Researcher: An asparagine on one strand of the target meets both chains of the starting antibody Fv, heavy (HC) and light (LC). The target is an ApeI dehydratase-like domain-containing protein from Francisella, possibly one domain of it.

Target sequence: MNKHLKINNIQNIDDCCVLVSAQVLHECDFFKGHFQERAILPGIAQVDFVINLASQIFGINKLSFGNIPQVKFKKVILPNDDIEIKITNNNNTITFEISVNNQVASQGKIKYE

Starting Fv: VH: QVQLQESGPGLVKPSETLSLTCTVSGFSLNGRGNHWVRQAPGKGLEWLGVIISPDLSLYNTPFTSRLTISVDTSKNQFSLKLSSVTAADTAVYYCARERSAAFAHWGQGTLVTVSS VL: EIVLTQSPDFQSVTPKEKVTITCRASQSVSTLLHWYQQKPDQSPKLLIKHASTLLSGIPSRFSGSGSGTDFTLTINSLEAEDAATYYCQQSRMYPLTFGQGTKLEIK

Predicted starting complex, target first:
Amino acid sequence: MNKHLKINNIQNIDDCCVLVSAQVLHECDFFKGHFQERAILPGIAQVDFVINLASQIFGINKLSFGNIPQVKFKKVILPNDDIEIKITNNNNTITFEISVNNQVASQGKIKYE
Amino acid sequence: QVQLQESGPGLVKPSETLSLTCTVSGFSLNGRGNHWVRQAPGKGLEWLGVIISPDLSLYNTPFTSRLTISVDTSKNQFSLKLSSVTAADTAVYYCARERSAAFAHWGQGTLVTVSS
Amino acid sequence: EIVLTQSPDFQSVTPKEKVTITCRASQSVSTLLHWYQQKPDQSPKLLIKHASTLLSGIPSRFSGSGSGTDFTLTINSLEAEDAATYYCQQSRMYPLTFGQGTKLEIK
């Protein structure tokens, strides 16, 4: 977690919903290559961030996330971007929305058991 | 039955490190519920920080350079280390468990005195 | 940081009277405000969570109200055992913060 994201703050919206303010670190393993300035944060990394944060914040066992996520990707996320991750935990479903510059970059649902 | 119990030395010399352990029972240390709060004699409550997971902690601003909170899940314990203490760090130290963002469960507190 | 300011700092009250304690936040905390009672040499005890939800085992003479920036703890008919210090606490944002406390004494 802390080698991929720098967590700046966590806001409690309600018991089931949090807003995480973070910066995507250029040292992130998902950006490894010769030209860091051209790297794009992969969709699998975005899902991994959501699963890890949901597990940490809501106390969900990570092994419970066996279902294929339903995700839409709308805008690329780059190294050093500041992102907002909204995570809602309800009815054994994580709903998420990741925003960059107040624009939705990805959103989706991940069911867990 | 959720229980929390603070332990550690009651006397610490100035410039040294204050070290406390909270032993928990009746719940898992997973999630965002593991906090430290202190209260100087005759003063109000001061939130120090939270450990959410082994690699995710948040600290109150004045303490970011001196405070470390850690967890040992195999022992059902989370700990506080506060370096470079002064007399201003004399307080009763509480561990507390949050549920629904409120502190529903508290340890009994342990007084730590910083004195030569 | 969200600063919580309680009023009054201290109040000497007569049994059976109504007591009101206020807590004002420097910015909105929605309903994420909680009230604690602390008696001498004891740990704080959660009375009310989320502005108005009374915890199990807390006497019904305690009630809470408010949202946003202005919150109130009410004791409708004060009992001698209610002599204590009362704190509000917000959980909207880290760092979590407490009000400075309100000490109630019996006349």
């Amino acid at each position: 977690m802390n080698k991929h994201l720098k967590i700046n703050n966590i806001q409690n919206i309600d018991d089931c919903c949090v807003l995480v303010s973070a910066q995507v670190l250029h040292e992130c393993d998902f950006f490894k290559g010769h030209f860091q300035e051209r790297a794009i944060l992969p969709g699998i990394a975005q899902v991994d961030f959501v699963i890890n944060l949901a597990s940490q914040i809501f106390g969900i066992n990570k092994l419970s996330f066996g279902n294929i996520p339903q995700v839409k990707f709308k805008k690329v996320i780059l190294p050093n971007d500041d992102i907002e991750i909204k995570i809602t935990n309800n009815n054994n479903t994580i709903t998420f929305e990741i925003s960059v510059n107040n624009q939705v970059a990805s959103q989706g649902k991940i069911k867990y058991e | 039955q959720v229980q929390l119990q603070e332990s550690g030395p009651g006397l610490v010399k100035p410039s040294e490190t204050l070290s406390l352990t909270c032993t928990v029972s009746g719940f898992s240390l997973n999630g965002r519920g593991n906090h430290w709060v202190r209260q100087a004699p005759g003063k109000g409550l001061e939130w120090l920080g939270v450990i959410i997971s082994p690699d995710l902690s948040l600290y109150n601003t004045p303490f970011t350079s001196r405070l470390t909170i850690s967890v040992d899940t195999s022992k059902n314990q989370f700990s506080l280390k506060l370096s470079s203490v002064t007399a201003a760090d004399t307080a009763v130290y509480y561990c507390a468990r949050e549920r629904s963002a409120a502190f529903a469960h508290w340890g009994q507190g342990t007084l730590v005195t910083v004195s030569s | 940081e969200i600063v919580l300011t309680q009023s009054p700092d201290f109040q000497s009250v007569t049994p059976k009277e109504k007591v009101t304690i206020t807590c004002r936040a420097s910015q909105s905390v929605s309903t994420l405000l909680h009230w604690y009672q602390q008696k001498p040499d004891q740990s704080p005890k959660l009375l009310i969570k989320h502005a108005s939800t009374l915890l199990s085992g807390i006497p019904s003479r305690f009630s809470g109200s408010g949202s946003g920036t202005d919150f109130t703890l009410t004791i409708n008919s004060l009992e001698a055992e209610d002599a204590a210090t009362y704190y509000c606490q917000q959980s909207r944002m880290y760092p979590l913060t407490f009000g400075q406390g309100t000490k109630l004494e019996i006349k």

Modeller: That is target N12, numbering each chain sequentially. Every structure and effect here comes from a computed prediction of the interface, not a measurement. Each candidate is compared with the baseline, the best design so far.

Researcher: Take LC H50Y with LC Y94Q. H50 grazes target D15, and Y94 rests against target I10.

Modeller: Predicted binding is greatly reduced, and no reliable pose emerges. Losing the aromatic ring against hydrophobic I10 may matter, but the mutations cannot be separated.

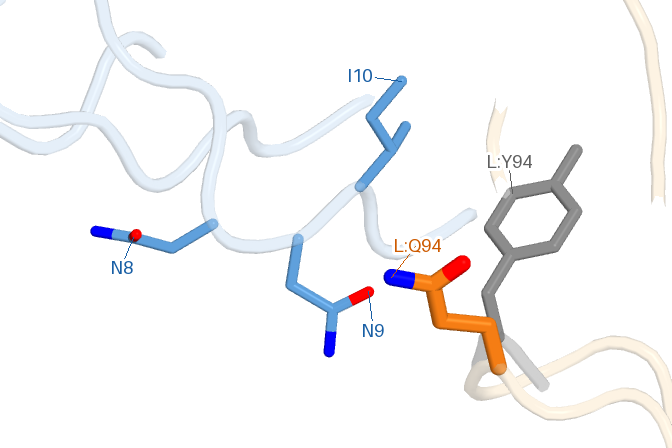
LC Y94Q, overlaid on the baseline pose, with the old side chain gray, the new one orange, and target N8, N9 and I10 blue. Throughout, dashed lines are the polar contacts of just the one model drawn; some don't hold up in repeat predictions, and the text doesn't count them.

Researcher: What about HC R32F with LC R92Y? R32 hydrogen-bonds to target N12 and touches I57, while R92 bonds to N12's backbone.

Modeller: The predicted effect is strongly negative, again without a dependable pose. Phenylalanine cannot make arginine's side-chain hydrogen bonds, a possible cause, though either mutation could be responsible.

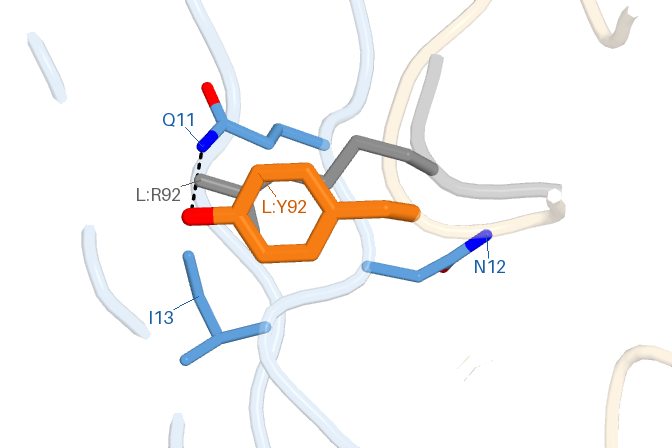
LC R92Y beside target Q11, N12 and I13.

Researcher: And HC L56F alone? The leucine lies against target I7 and Q56.

Modeller: Predicted binding is sharply reduced. The antibody cannot be placed confidently, so I can only infer that the ring is too bulky for this spot.

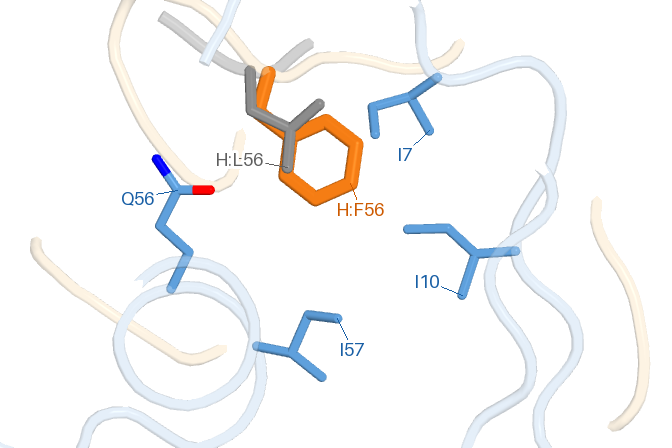
HC L56F with target I7, I10, Q56 and I57.

Researcher: Consider HC S53N with LC R92H. S53 touches and hydrogen-bonds to Q56 on the target's helix, and R92 holds target N12's backbone.

Modeller: The predicted effect is negative. Those contacts persist, and H92 adds packing and a hydrogen bond with target Q11, so the contacts leave the decline unexplained.

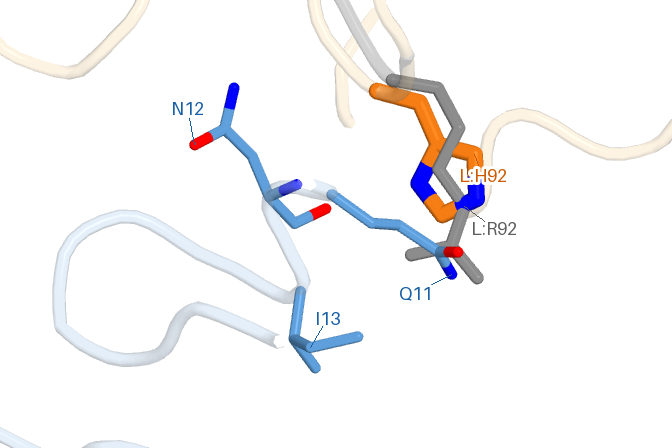
LC R92H near target Q11, N12 and I13.

Researcher: What does HC G31N do? This CDR-H1 glycine just brushes target Q56, I57 and G59.

Modeller: It reduces predicted binding. N31 finds no lasting partner, and LC R92 loses a hydrogen bond to target N12's backbone. Glycine may permit a loop shape that asparagine disturbs.

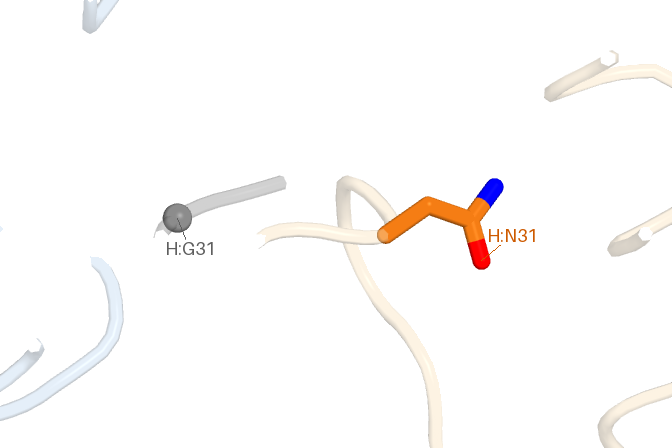
HC G31N, with the old binder overlaid on the new pose and no target residue close enough to draw.

Researcher: How does LC R92H fare by itself, at that contact with target N12's backbone?

Modeller: Predicted binding is essentially unchanged, so R92 stays. Histidine keeps the N12 bonds and engages target Q11. The tolerance may arise because the grip is partly backbone to backbone. This also points to HC S53N as the earlier pair's liability.

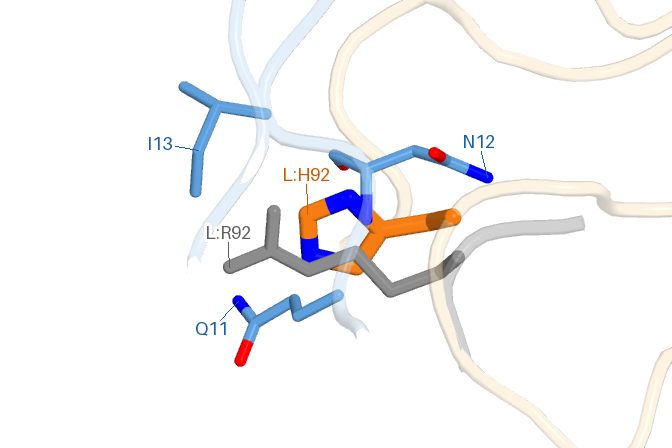
LC R92H alongside target Q11, N12 and I13.

Researcher: And LC M93L, where methionine leans on target Q11?

Modeller: The predicted effect is neutral, and M93 remains. Leucine also rests on Q11, suggesting that either hydrophobic side chain serves.

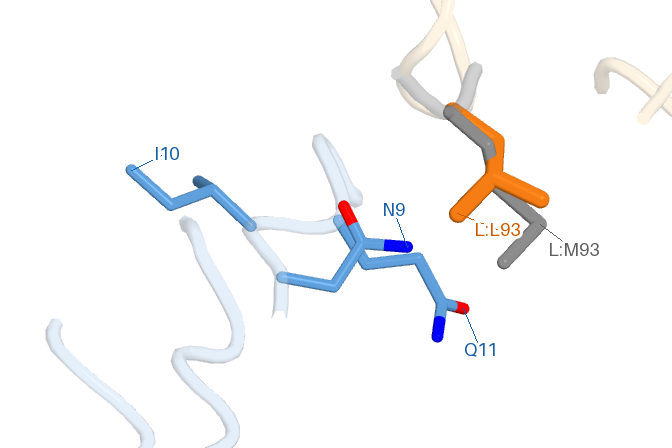
LC M93L with target N9, I10 and Q11.

Researcher: HC D55E lengthens an acid that only skims target M1, N2 and Q56. What follows?

Modeller: Predicted binding is about unchanged. Glutamate reaches far enough to lie against N2, apparently to little benefit. The starting design is still the baseline.

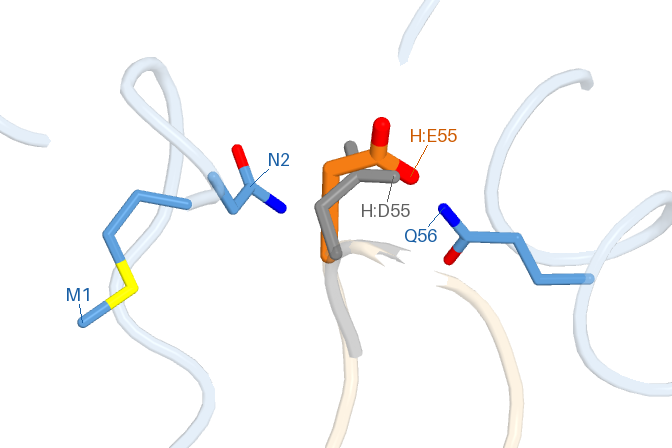
HC D55E near target M1, N2 and Q56.

Researcher: What about HC L58F? This CDR-H2 leucine sits against target I10.

Modeller: Predicted binding is improved, and this candidate becomes the baseline. F58 covers target N9 as well as I10. The broader ring probably fits the strand better, outweighing the loss of HC I52's contact with target Q56 and of an LC R92 bond to target N12's backbone.

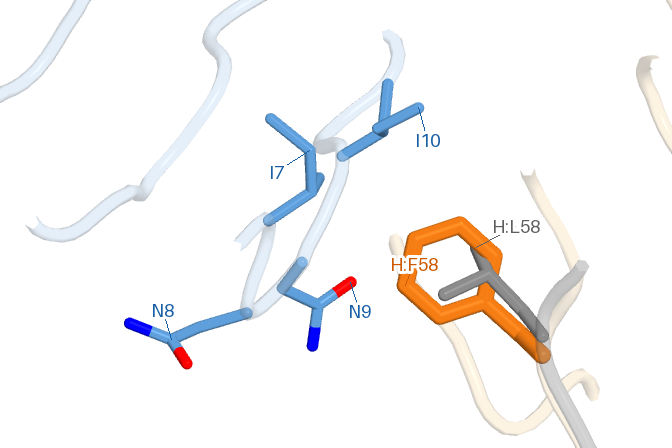
HC L58F beside target I7, N8, N9 and I10.

Researcher: In CDR-H3, take HC S100H with HC A101L. S100 hydrogen-bonds to target D15, while A101 has no consistent contact.

Modeller: The predicted effect is strongly positive, and both join F58 in the baseline. H100 keeps the D15 bond and adds packing there, while L101 meets target N12 and D14. Elsewhere, HC I52 regains target Q56, LC H50 bonds to D15, and LC R92 touches target Q11. The larger side chains plausibly fill empty space, though neither can be credited alone.

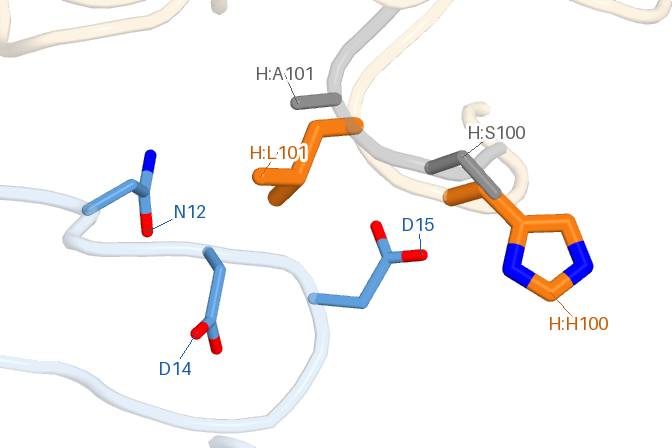
HC S100H and A101L with target N12, D14 and D15.

Researcher: And HC S53L with HC H100K? S53 touches and hydrogen-bonds to target Q56, as H100 does to target D15.

Modeller: Together they reduce predicted binding. L53 bonds to Q56 only through backbone, and K100 touches D15 without a hydrogen bond. HC P54 gains contact with Q56, but HC D55 loses its Q56 bond, and HC R32 its bonds to the target backbone at D15 and I57. The thinner polar network is a likely cause.

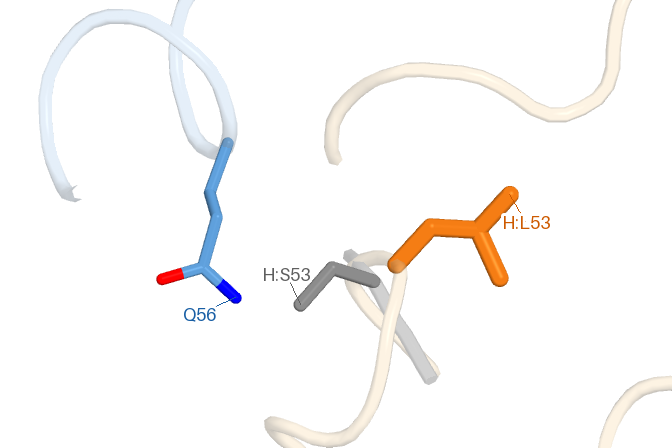
HC S53L next to target Q56.

Researcher: How about HC D55S with LC Y94R? D55 now hydrogen-bonds to target Q56. Y94 covers target I10 and makes a backbone hydrogen bond with N9.

Modeller: This pair has a negative predicted effect. S55 keeps the Q56 bond, while R94 trades tyrosine's contacts for a bond to I10's backbone. HC L56 picks up I10, but HC I52 loses Q56 and LC H50 its bond to target D15. I suspect the missing ring, although no candidate isolates it.

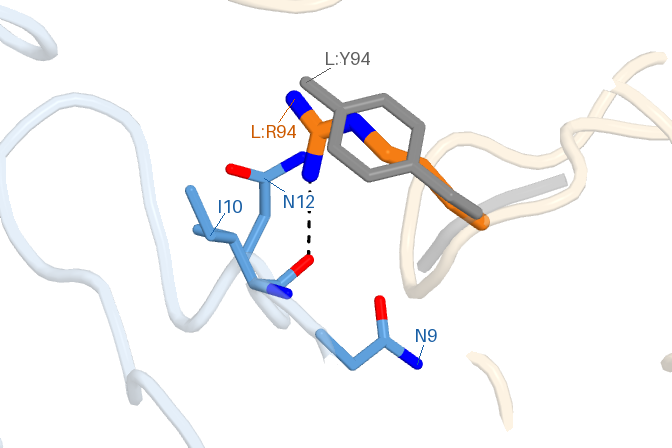
LC Y94R with target N9, I10 and N12.

Researcher: Take LC L32H with LC S91G. L32 presses against target N12, and S91 makes a backbone hydrogen bond with it.

Modeller: Predicted binding is greatly reduced. Both N12 contacts survive, and H32 adds bonds to the target backbone at N12 and I13. However, HC R32 and LC H50 lose their bonds with target D15, so the pair may shift how the antibody sits.

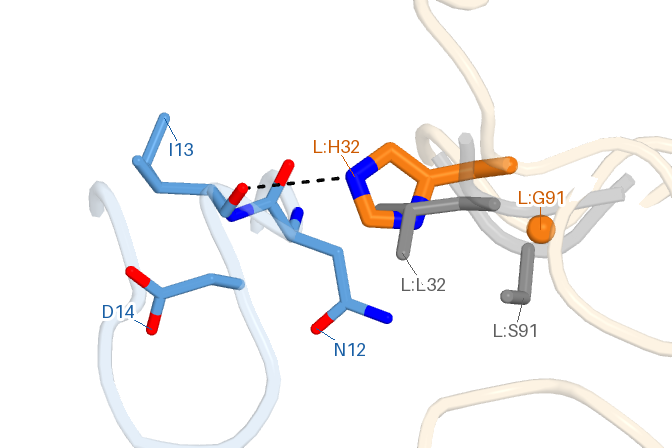
LC L32H and S91G beside target N12, I13 and D14.

Researcher: What does HC S53N do alone, where serine touches and bonds to target Q56?

Modeller: Its predicted effect is negative. N53 keeps both interactions, but HC D55 and L56 lose theirs with Q56, and HC R32 loses its backbone bond with target I57. A larger residue here may displace its neighbours, which would also fit the S53L candidate.

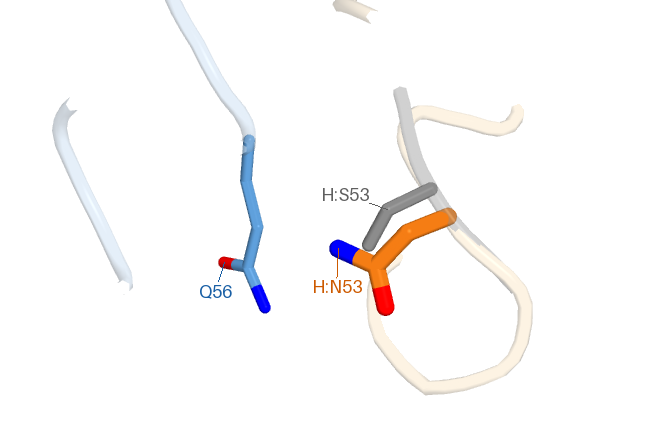
HC S53N facing target Q56.

Researcher: And HC D55E with LC M93L? D55 bonds to target Q56, while M93 now only grazes target N9, I10 and Q11.

Modeller: They leave predicted binding roughly unchanged, so neither is kept. E55 scarcely reaches Q56, while L93 settles against N9 and Q11. Each was also neutral alone, suggesting tolerance of conservative changes.

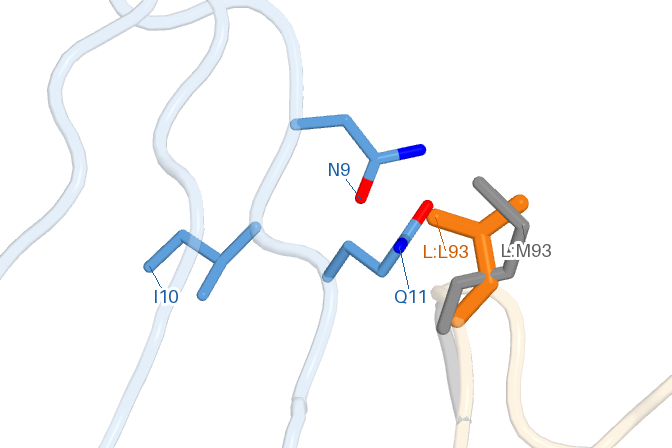
LC M93L near target N9, I10 and Q11.

Researcher: Which candidate is best overall?

Modeller: The one carrying HC L58F, S100H and A101L. Its modelled interface is confident, and predicted binding is greatly improved over the start.

Final Fv: VH: QVQLQESGPGLVKPSETLSLTCTVSGFSLNGRGNHWVRQAPGKGLEWLGVIISPDLSFYNTPFTSRLTISVDTSKNQFSLKLSSVTAADTAVYYCARERHLAFAHWGQGTLVTVSS VL: EIVLTQSPDFQSVTPKEKVTITCRASQSVSTLLHWYQQKPDQSPKLLIKHASTLLSGIPSRFSGSGSGTDFTLTINSLEAEDAATYYCQQSRMYPLTFGQGTKLEIK

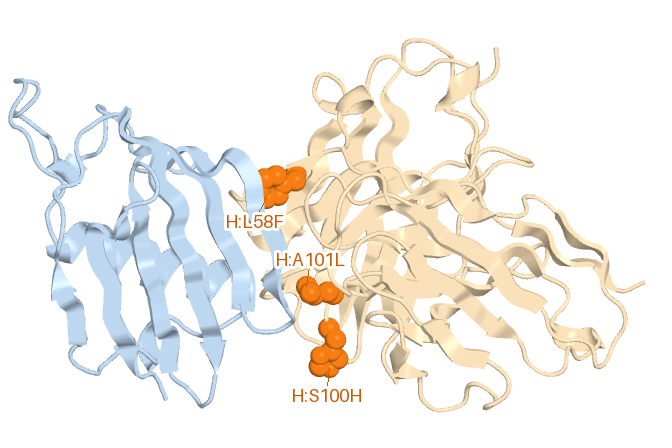
The whole final complex, with the target pale blue, the binder pale orange, and side chains that differ from the start as orange spheres.

Researcher: What does this target want from a binder?

Modeller: The predictions favor broad coverage from target N9 to D15: aromatic rings at HC 58 and probably LC 94 over I10, and HC H100 with L101 for hydrogen bonding at D15 and packing at N12 and D14. They favor keeping target N12 surrounded by HC R32 and LC L32, S91 and R92, though histidine also serves at LC 92. At target Q56, they prefer a small polar serine at HC 53, flanked by aliphatic HC I52 and L56.

HC 55 and LC 93 accept conservative swaps. The predictions argue against asparagine at HC 31, extra bulk at HC 53 or 56, and new contacts that cost the hydrogen bonds around target D15.